# Sequence changes in a minibinder against DjlA

The target was the co-chaperone protein DjlA from Desulfobacterales.

Target sequence: MGWMGKLVGGTIGFAIGGPLGAIFGAAFGHAFDSGAELDEKSGRQRLSTNEQHQLTFFVAAFSMLAKLVQTDGKVSPEEIDSIEGFMERDLRLTPQSRNVAVNIFRTALNAPGTFDDFAHQFHNRFHNQPQMQEVMIDILLRVAVSDGSMTASEENLILSAVKIFNFSQVRYEQLKSQYVQTADKAYAVLGCHPDDSDDQVKRCYRQRVQEYHPDKIAAKGLPDEFTRFAQDKFREIQDAWDQIKAARGIK

Starting binder: GVEEMLEELEEMYEEFDEMVEDALEEEDLEEFKEMFKNIKDLYSKIQYLRHAILDEMERQGIDTSETREKFAEALEENVDALFKLRRKLKELKQ

Predicted starting complex, target first:
């Protein structure tokens, strides 16, 4: 039984706290306001440590996305389409998960917390899990480029998260290169350059595989809703390596 | 003035709500697409007018804090409607 099922089933005995907790409480406060209404079916259910990580990640992702796409108190129809496309094509959310995500997103639009506030809280939770921080940066990048090129204001917010996470600038540039339209897309996916030696490209490949290995990221608290995103990345990495092996004649 | 702009905005909210309700009842994909496009256009005009109202209030020295809160709630409702329409578009294409 996952955190999503426990949320829909009534009440959860976990408080996120901070600005993310405020969003979660505002979005789902009616589910927590009266235990009496849900007494016979809901029961307060404790979240496992991994479920607590998953819930926190999920709330942080959609809260940060809301602040990422909002400009001067506005959200364009194109940005709504980008969020919907992300949920449908990249995450392939169930209707239940989509409704939860939309509720968090729209609530975060009016939340007093800033993008940086949410990034700080995320970092405090996941500071010892650099893979989760990388997945968050990847999510932000994927949405920022989804309707064309990333704007300067969107990149400035993502760079703020990079700084707050103490995330490597070199690693950020590698992630960003995946979303640039180039003739050398396979190399960009691996975070390397066509002029790199065979050995260097192999090292880049091995590093990328370790970052997105399905078993490892699932065990570190990635919500099930983001598993498809991570699996697709892992497949992209393997495909890029296969292309490069063929192009270079590597066995 | 501000009062006239607020009256215009309320009329646009009523029109938006009616258009959304009509679109949610529509079952023809091509008719729905046209309705959805018109709703997006009205939404953009609503956002423009909300900002024009805030700009005029600031020019006149009127406190905008309550108005900003009301507009933020309206934005949340508008965004929710657009997500519902996106879901319906997906269902009609199936």
């Amino acid at each position: 039984m996952g955190w999503m099922g426990k949320l829909v089933g009534g009440t959860i005995g976990f408080a996120i706290g901070g600005p993310l907790g405020a969003i979660f409480g505002a979005a789902f406060g009616h589910a927590f306001d009266s235990g009496a209404e849900l007494d016979e079916k809901s029961g307060r259910q404790r979240l496992s440590t991994n479920e607590q990580h998953q819930l926190t990640f999920f709330v942080a992702a959609f809260s940060m996305l809301a602040k990422l796409v909002q400009t001067d108190g506005k959200v364009s129809p194109e940005e709504i389409d980008s969020i919907e496309g992300f949920m449908e094509r990249d995450l392939r959310l169930t209707p239940q998960s989509r409704n939860v995500a939309v509720n968090i997103f729209r609530t975060a639009l009016n939340a007093p917390g800033t993008f940086d506030d949410f990034a700080h809280q995320f970092h405090n939770r996941f500071h010892n899990q650099p893979q989760m921080q990388e997945v968050m940066i990847d999510i932000l990048l994927r949405v920022a480029v989804s309707d064309g090129s990333m704007t300067a204001s969107e990149e400035n917010l993502i760079l703020s998260a990079v700084k707050i996470f103490n995330f490597s600038q070199v690693r950020y540039e590698q992630l960003k290169s995946q979303y640039v339209q180039t003739a050398d897309k396979a190399y960009a996916v691996l975070g390397c350059h066509p002029d790199d030696s065979d050995d260097q490209v192999k090292r880049c490949y091995r590093q990328r595989v370790q970052e997105y290995h399905p078993d490892k990221i699932a065990a570190k608290g990635l919500p099930d809703e983001f598993t498809r995103f991570a699996q697709d990345k892992f497949r992209e990495i393997q495909d890029a390596w296969d292309q490069i092996k063929a192009a270079r004649g590597i066995k | 003035g501000v009062e006239e702009m607020l009256e215009e905005l309320e009329e646009m909210y009523e029109e938006f709500d009616e258009m959304v309700e009509d679109a949610l009842e529509e079952e023809d994909l091509e008719e729905f697409k046209e309705m959805f496009k018109n709703i997006k256009d009205l939404y953009s005009k609503i956002q423009y007018l909300r900002h024009a109202i805030l700009d005029e209030m600031e020019r006149q020295g009127i406190d905008t804090s309550e108005t900003r809160e009301k507009f933020a709630e309206a934005l949340e409702e508008n965004v929710d409607a657009l997500f519902k329409l996106r879901r319906k578009l997906k269902e009609l294409k199936q």

All structures and binding outcomes were computed from predicted interfaces, and none was measured.

## Glutamate 76 to histidine, aspartate 80 to leucine

Both original residues, on binder helix 3, formed salt bridges with target Arg106, and Glu76 also hydrogen-bonded to target Asn110. Carrying these changes, the binder was predicted to attach far less firmly than the starting design, which remained the current lead. No reliable pose emerged, leaving each change's contribution unclear.

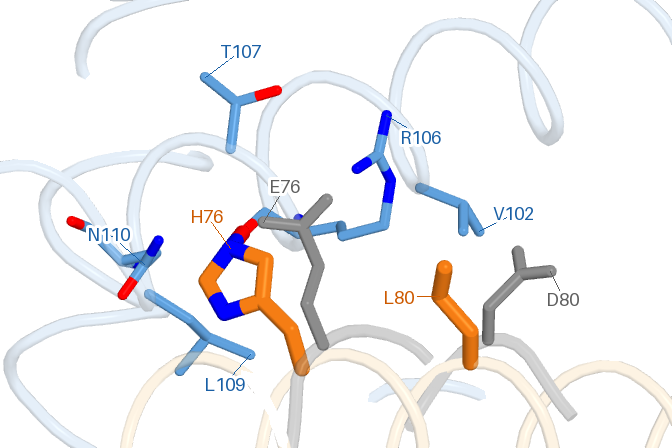
Glutamate 76 to histidine and aspartate 80 to leucine near target Arg106 and Asn110, with old side chains gray, new ones orange and target residues blue. Dashes in these pictures mark polar contacts in a single prediction; some don't hold up in repeat predictions, and the text doesn't count them.

## Tyrosine 43 to phenylalanine, glutamine 47 to glutamate, glutamate 76 to glutamine

On helix 2, Tyr43 and Gln47 hydrogen-bonded to the target's Val75 backbone and touched its Pro77 and Lys74, respectively; binder Glu76 engaged target Arg106 and Asn110. The predicted result was an improvement, and this variant became the current lead.

Phe43 lay against target Val75, Ser76 and Pro77, Glu47 preserved its predecessor's contacts, and Gln76 kept both partners without the salt bridge. Binder Leu75 and Leu82 gained contact with target Val75 and Pro77, respectively. Better nonpolar packing may have helped, although no change was isolated.

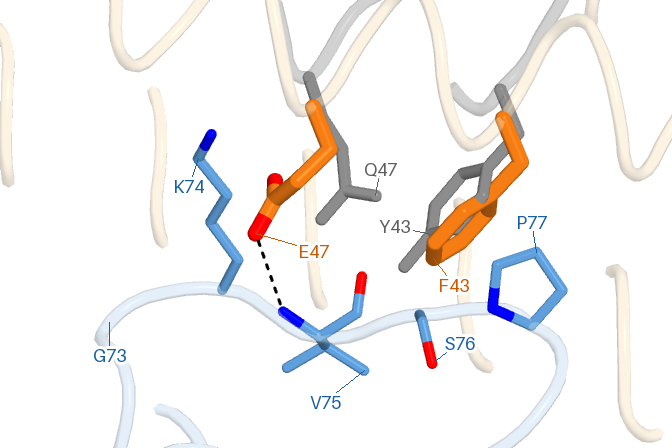
Tyrosine 43 to phenylalanine and glutamine 47 to glutamate beside target Lys74, Val75 and Pro77.

## Histidine 51 to leucine, glutamate 73 to lysine

His51, on helix 2, touched target Lys74 and hydrogen-bonded to the neighboring Gly73 backbone; Glu73, on helix 3, grazed target Asn110. Predicted binding surpassed that of the current lead, and both changes were kept. Leu51 rested against target Lys74, perhaps suiting its aliphatic stem, while binder Arg50 took over the backbone bond. Binder Lys73 remained peripheral.

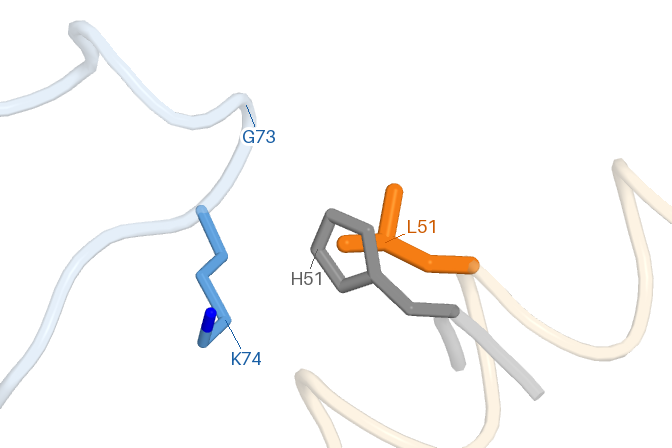
Histidine 51 to leucine beside target Gly73 and Lys74.

## Alanine 72 to asparagine, leucine 82 to tryptophan, phenylalanine 83 to leucine

Along helix 3, Ala72 contacted target Asn110, Leu82 touched target Pro77 and Ile80, and Phe83 sat among target Ile80, Ile83, Met87, Val102 and Phe105. Computed affinity fell sharply relative to the current lead. Trp82 added a hydrogen bond to target Asp81, but Leu83 no longer reached target Ile83, Met87 or Phe105. Underfilling this hydrophobic pocket was one plausible cause.

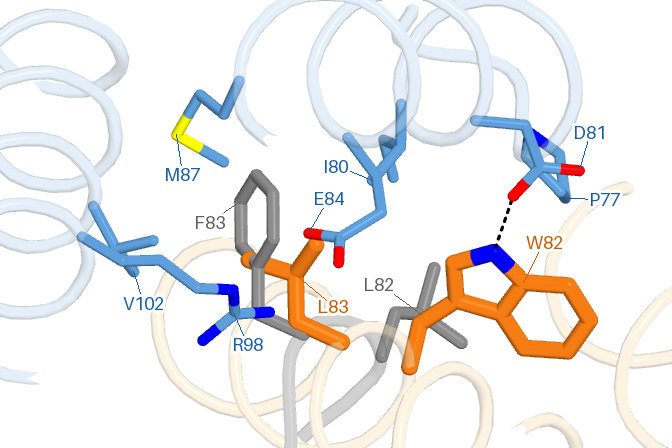
Phenylalanine 83 to leucine and leucine 82 to tryptophan near target Ile80, Asp81 and Met87.

## Phenylalanine 83 to methionine, arginine 87 to lysine

Binder Phe83 filled the pocket, while Arg87, a turn away, hydrogen-bonded to target Asn99 near the like-charged Arg98. Modelled binding strength seemed far lower than for the current lead. The variant could not be placed reliably, possibly because flexible methionine replaced a broad, rigid ring.

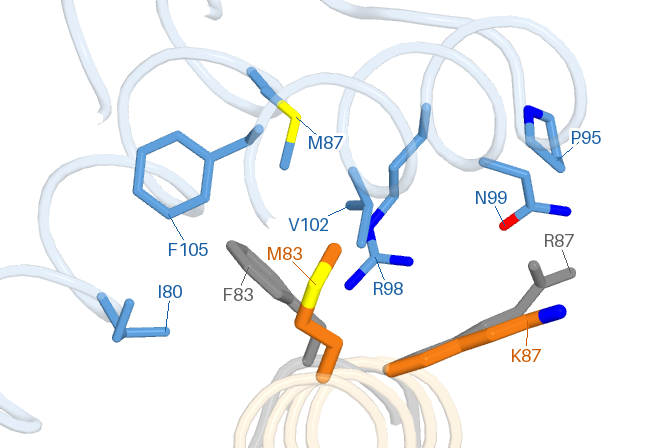
Phenylalanine 83 to methionine and arginine 87 to lysine, overlaid on the earlier pose near target Met87 and Arg98.

## Glutamate 7 to lysine, alanine 72 to lysine, glutamine 76 to glutamate

Glu7, on helix 1, had no lasting target contact; binder Ala72 and Gln76 bonded to target Asn110, and Gln76 also engaged target Arg106. The predicted interaction was essentially unaffected, and the current lead stayed. Lys72 kept its backbone hydrogen bond and Glu76 restored the salt bridge, suggesting that this charge pair offered little net benefit.

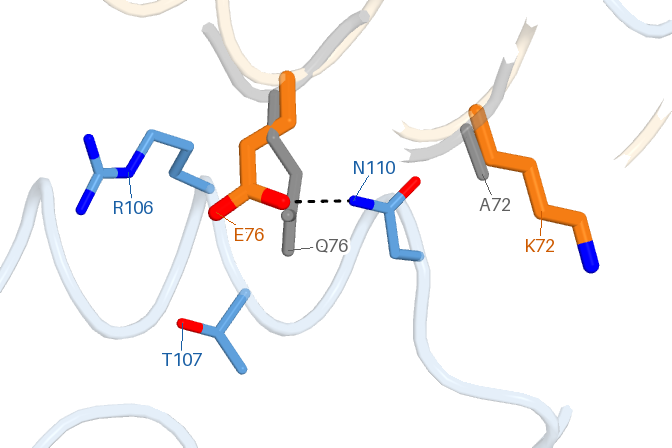
Glutamine 76 to glutamate and alanine 72 to lysine beside target Arg106 and Asn110.

## Phenylalanine 43 to tyrosine, arginine 50 to tyrosine, aspartate 80 to leucine

Binder Phe43 touched target Val75 and Pro77, Arg50 bonded to the target's Gly73 backbone, and Asp80 paired with target Arg106. With these changes, the binder was expected to attach much less firmly than the current lead. Its placement was uncertain. Because the starting design had accommodated Tyr43, the other changes seemed likelier causes.

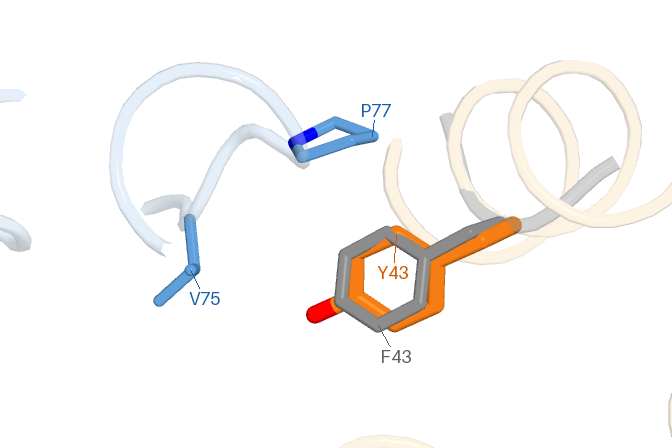
Phenylalanine 43 to tyrosine, overlaid on the earlier pose near target Val75 and Pro77.

## Glutamate 47 to phenylalanine, leucine 51 to asparagine

Binder Glu47 hydrogen-bonded to the target's Val75 backbone, and Leu51 touched target Lys74. The computed outcome was a large setback against the current lead. No dependable pose resulted. A phenylalanine side chain cannot supply that hydrogen bond, which may have loosened the hold on this target loop.

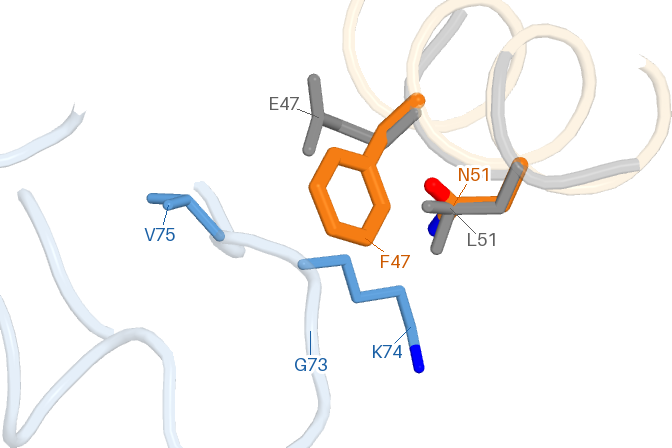
Glutamate 47 to phenylalanine and leucine 51 to asparagine, overlaid on the earlier pose near target Lys74 and Val75.

## Serine 44 to alanine, valine 79 to methionine, aspartate 80 to threonine

Binder Ser44 brushed target Pro77, Val79 nestled against target Ile80, Phe105 and Leu109, and Asp80 paired with target Arg106. Predicted binding trailed far behind that of the current lead. The complex was poorly defined; methionine may have crowded the space that suited compact valine.

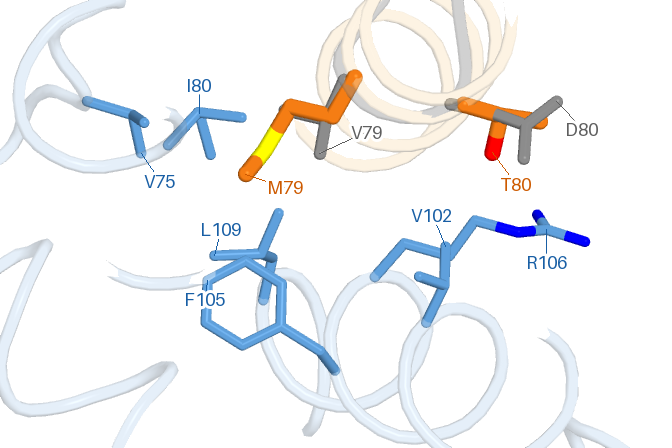
Valine 79 to methionine and aspartate 80 to threonine, overlaid on the earlier pose near target Phe105, Arg106 and Leu109.

## Aspartate 80 to tyrosine

Binder Asp80 lay against target Arg106 in a salt bridge. Predicted affinity rose relative to the current lead, and the change was carried forward. Tyr80 contacted target Val102 as well as Arg106. Its broad ring probably repaid the lost charge pair through packing, which leucine and threonine may have been unable to do.

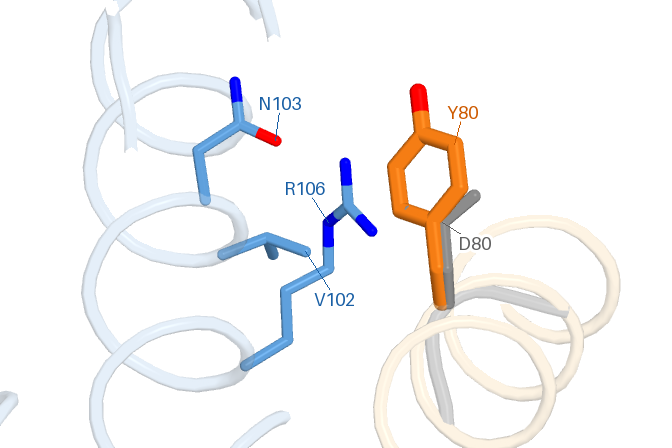
Aspartate 80 to tyrosine beside target Val102 and Arg106.

## Tyrosine 48 to aspartate

Tyr48, on helix 2, leaned against target Lys74. Computed binding strength seemed level with the current lead, which was retained. Asp48 formed a salt bridge with that lysine, apparently an even trade for the packing.

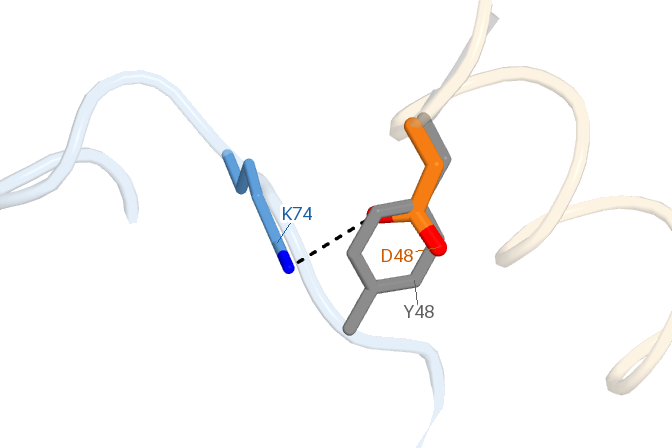
Tyrosine 48 to aspartate beside target Lys74.

## Leucine 51 to aspartate, alanine 72 to histidine, phenylalanine 83 to isoleucine

Binder Leu51 touched target Gly73 and Lys74, Ala72 met target Asn110, and Phe83 occupied the pocket. The modelled interaction suffered badly compared with the current lead. No trustworthy pose remained. Loss of the aromatic ring was again a plausible, though not isolated, cause.

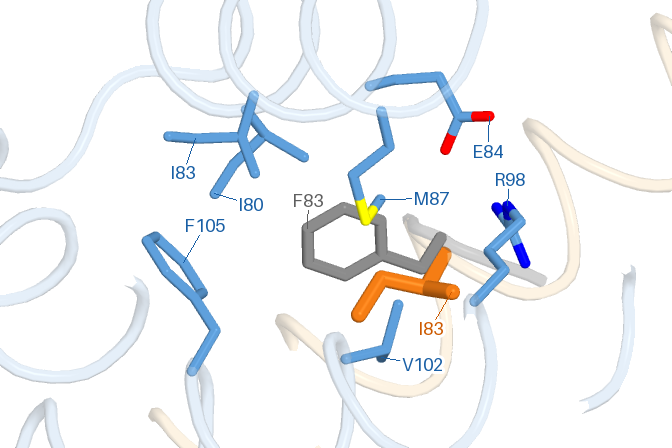
Phenylalanine 83 to isoleucine, overlaid on the earlier pose near target Ile83, Met87 and Phe105.

## Leucine 75 to tyrosine

Leu75, on helix 3, rested against target Val75. Carrying this single change, the binder was predicted to attach far less firmly than the current lead. New contacts could not be assigned, but the larger, hydroxyl-bearing ring probably fitted this nonpolar site poorly.

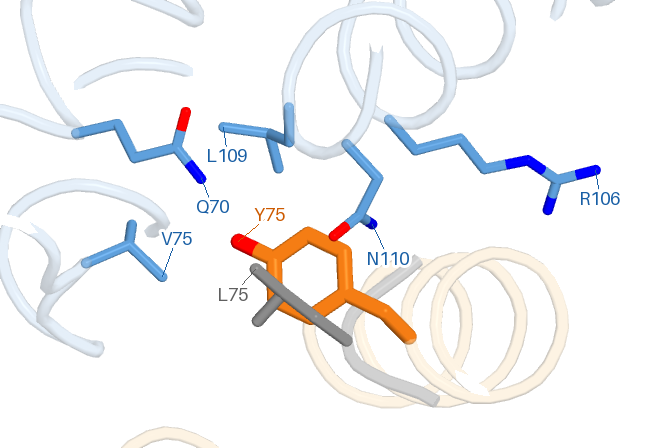
Leucine 75 to tyrosine near target Gln70, Val75 and Leu109.

## Phenylalanine 83 to aspartate, arginine 86 to isoleucine, lysine 90 to isoleucine

Beyond the pocket-filling Phe83 on helix 3, Arg86 and Lys90 formed salt bridges with target Asp81 and Glu88, respectively. The prediction was a severe setback against the current lead. The variant found no settled position, plausibly because it offered a charge to a hydrophobic pocket while removing partners for the target's acidic residues.

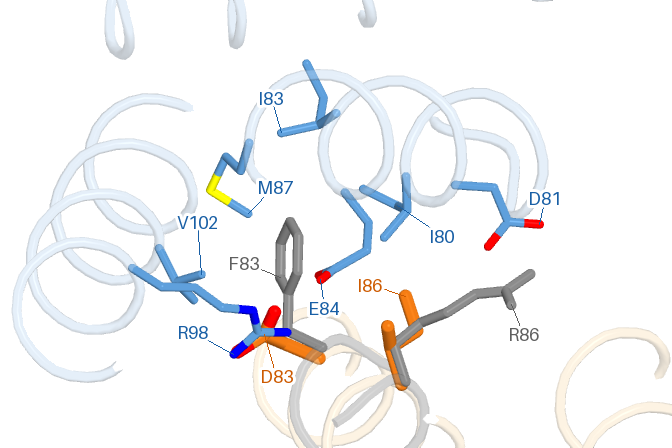
Phenylalanine 83 to aspartate and arginine 86 to isoleucine, overlaid on the earlier pose near target Ile80, Asp81 and Met87.

## Arginine 87 to glutamine

Binder Arg87 lay against the similarly charged target Arg98. Predicted binding resembled that of the current lead, which stayed in place. Gln87 scarcely reached that arginine, so reduced repulsion may have been offset by lost packing.

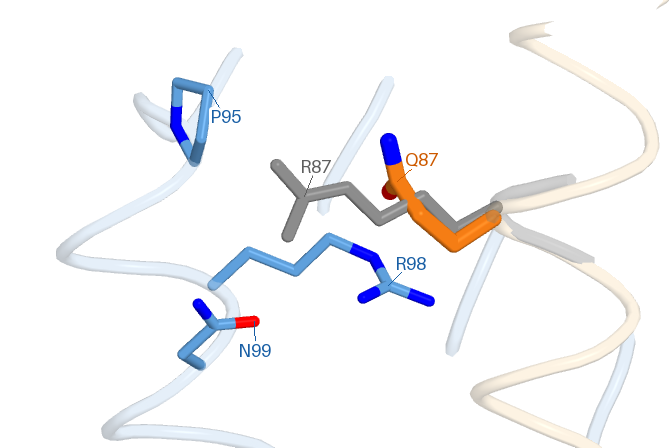
Arginine 87 to glutamine near target Arg98 and Asn99.

## Leucine 9 to isoleucine, alanine 72 to glycine, arginine 87 to glutamine

Leu9, on helix 1, made no persistent target contact; binder Ala72 bonded to target Asn110, and Arg87 adjoined target Arg98. Computed affinity rose, and this variant replaced the current lead. Ile9 still lacked steady contact, Gly72 and Gln87 only grazed the target, and binder Gln76 lost its bond to the target's Arg106 backbone. The contacts did not explain the gain, particularly as the change at position 87 had been neutral alone.

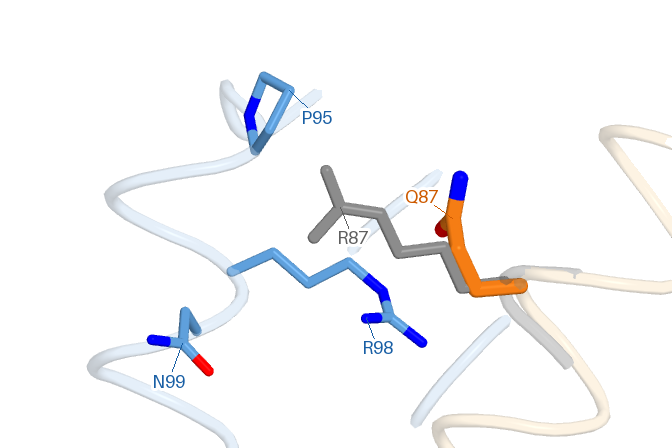
Arginine 87 to glutamine near target Pro95, Arg98 and Asn99.

## The final design and the target's preferences

That last variant was the best overall, with predicted binding far better than at the start.

Final binder: GVEEMLEEIEEMYEEFDEMVEDALEEEDLEEFKEMFKNIKDLFSKIEYLRLAILDEMERQGIDTSETREKFGKALQENVYALFKLRQKLKELKQ

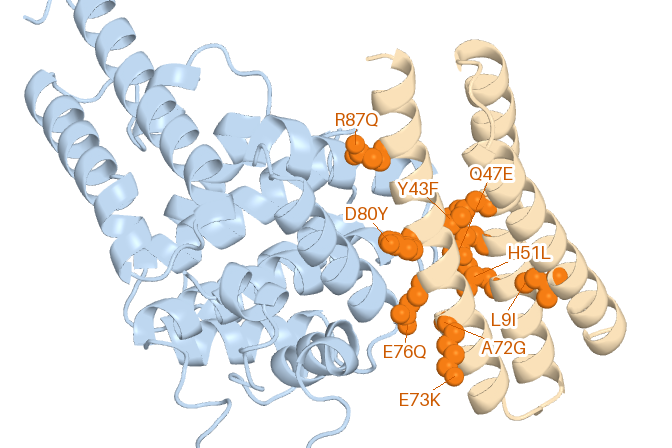
The final complex, with the target pale blue, the binder pale orange and side chains differing from the start as orange spheres.

The predictions favored a nonpolar core on binder helix 3: phenylalanine at 83 in the target's hydrophobic pocket, compact valine at 79, leucines at 75 and 82, and tyrosine at 80 across target Val102 and Arg106. On helix 2, the favored designs packed Phe43 and Leu51 along the target's stretch from Gly73 to Pro77, while Glu47 and Arg50 hydrogen-bonded to its backbone. Positive side chains at binder positions 40, 86 and 90 complemented target Asp81, Glu84 and Glu88, although their individual contributions were untested.

Binder positions 48, 72, 76 and 87 tolerated some variation, and adding salt bridges at 48 or 76 brought no evident gain. The predictions argued against tyrosine at 75 and, from combined changes only, against replacing Phe83, lengthening Val79 or removing the side chains that bonded to the target's loop backbone.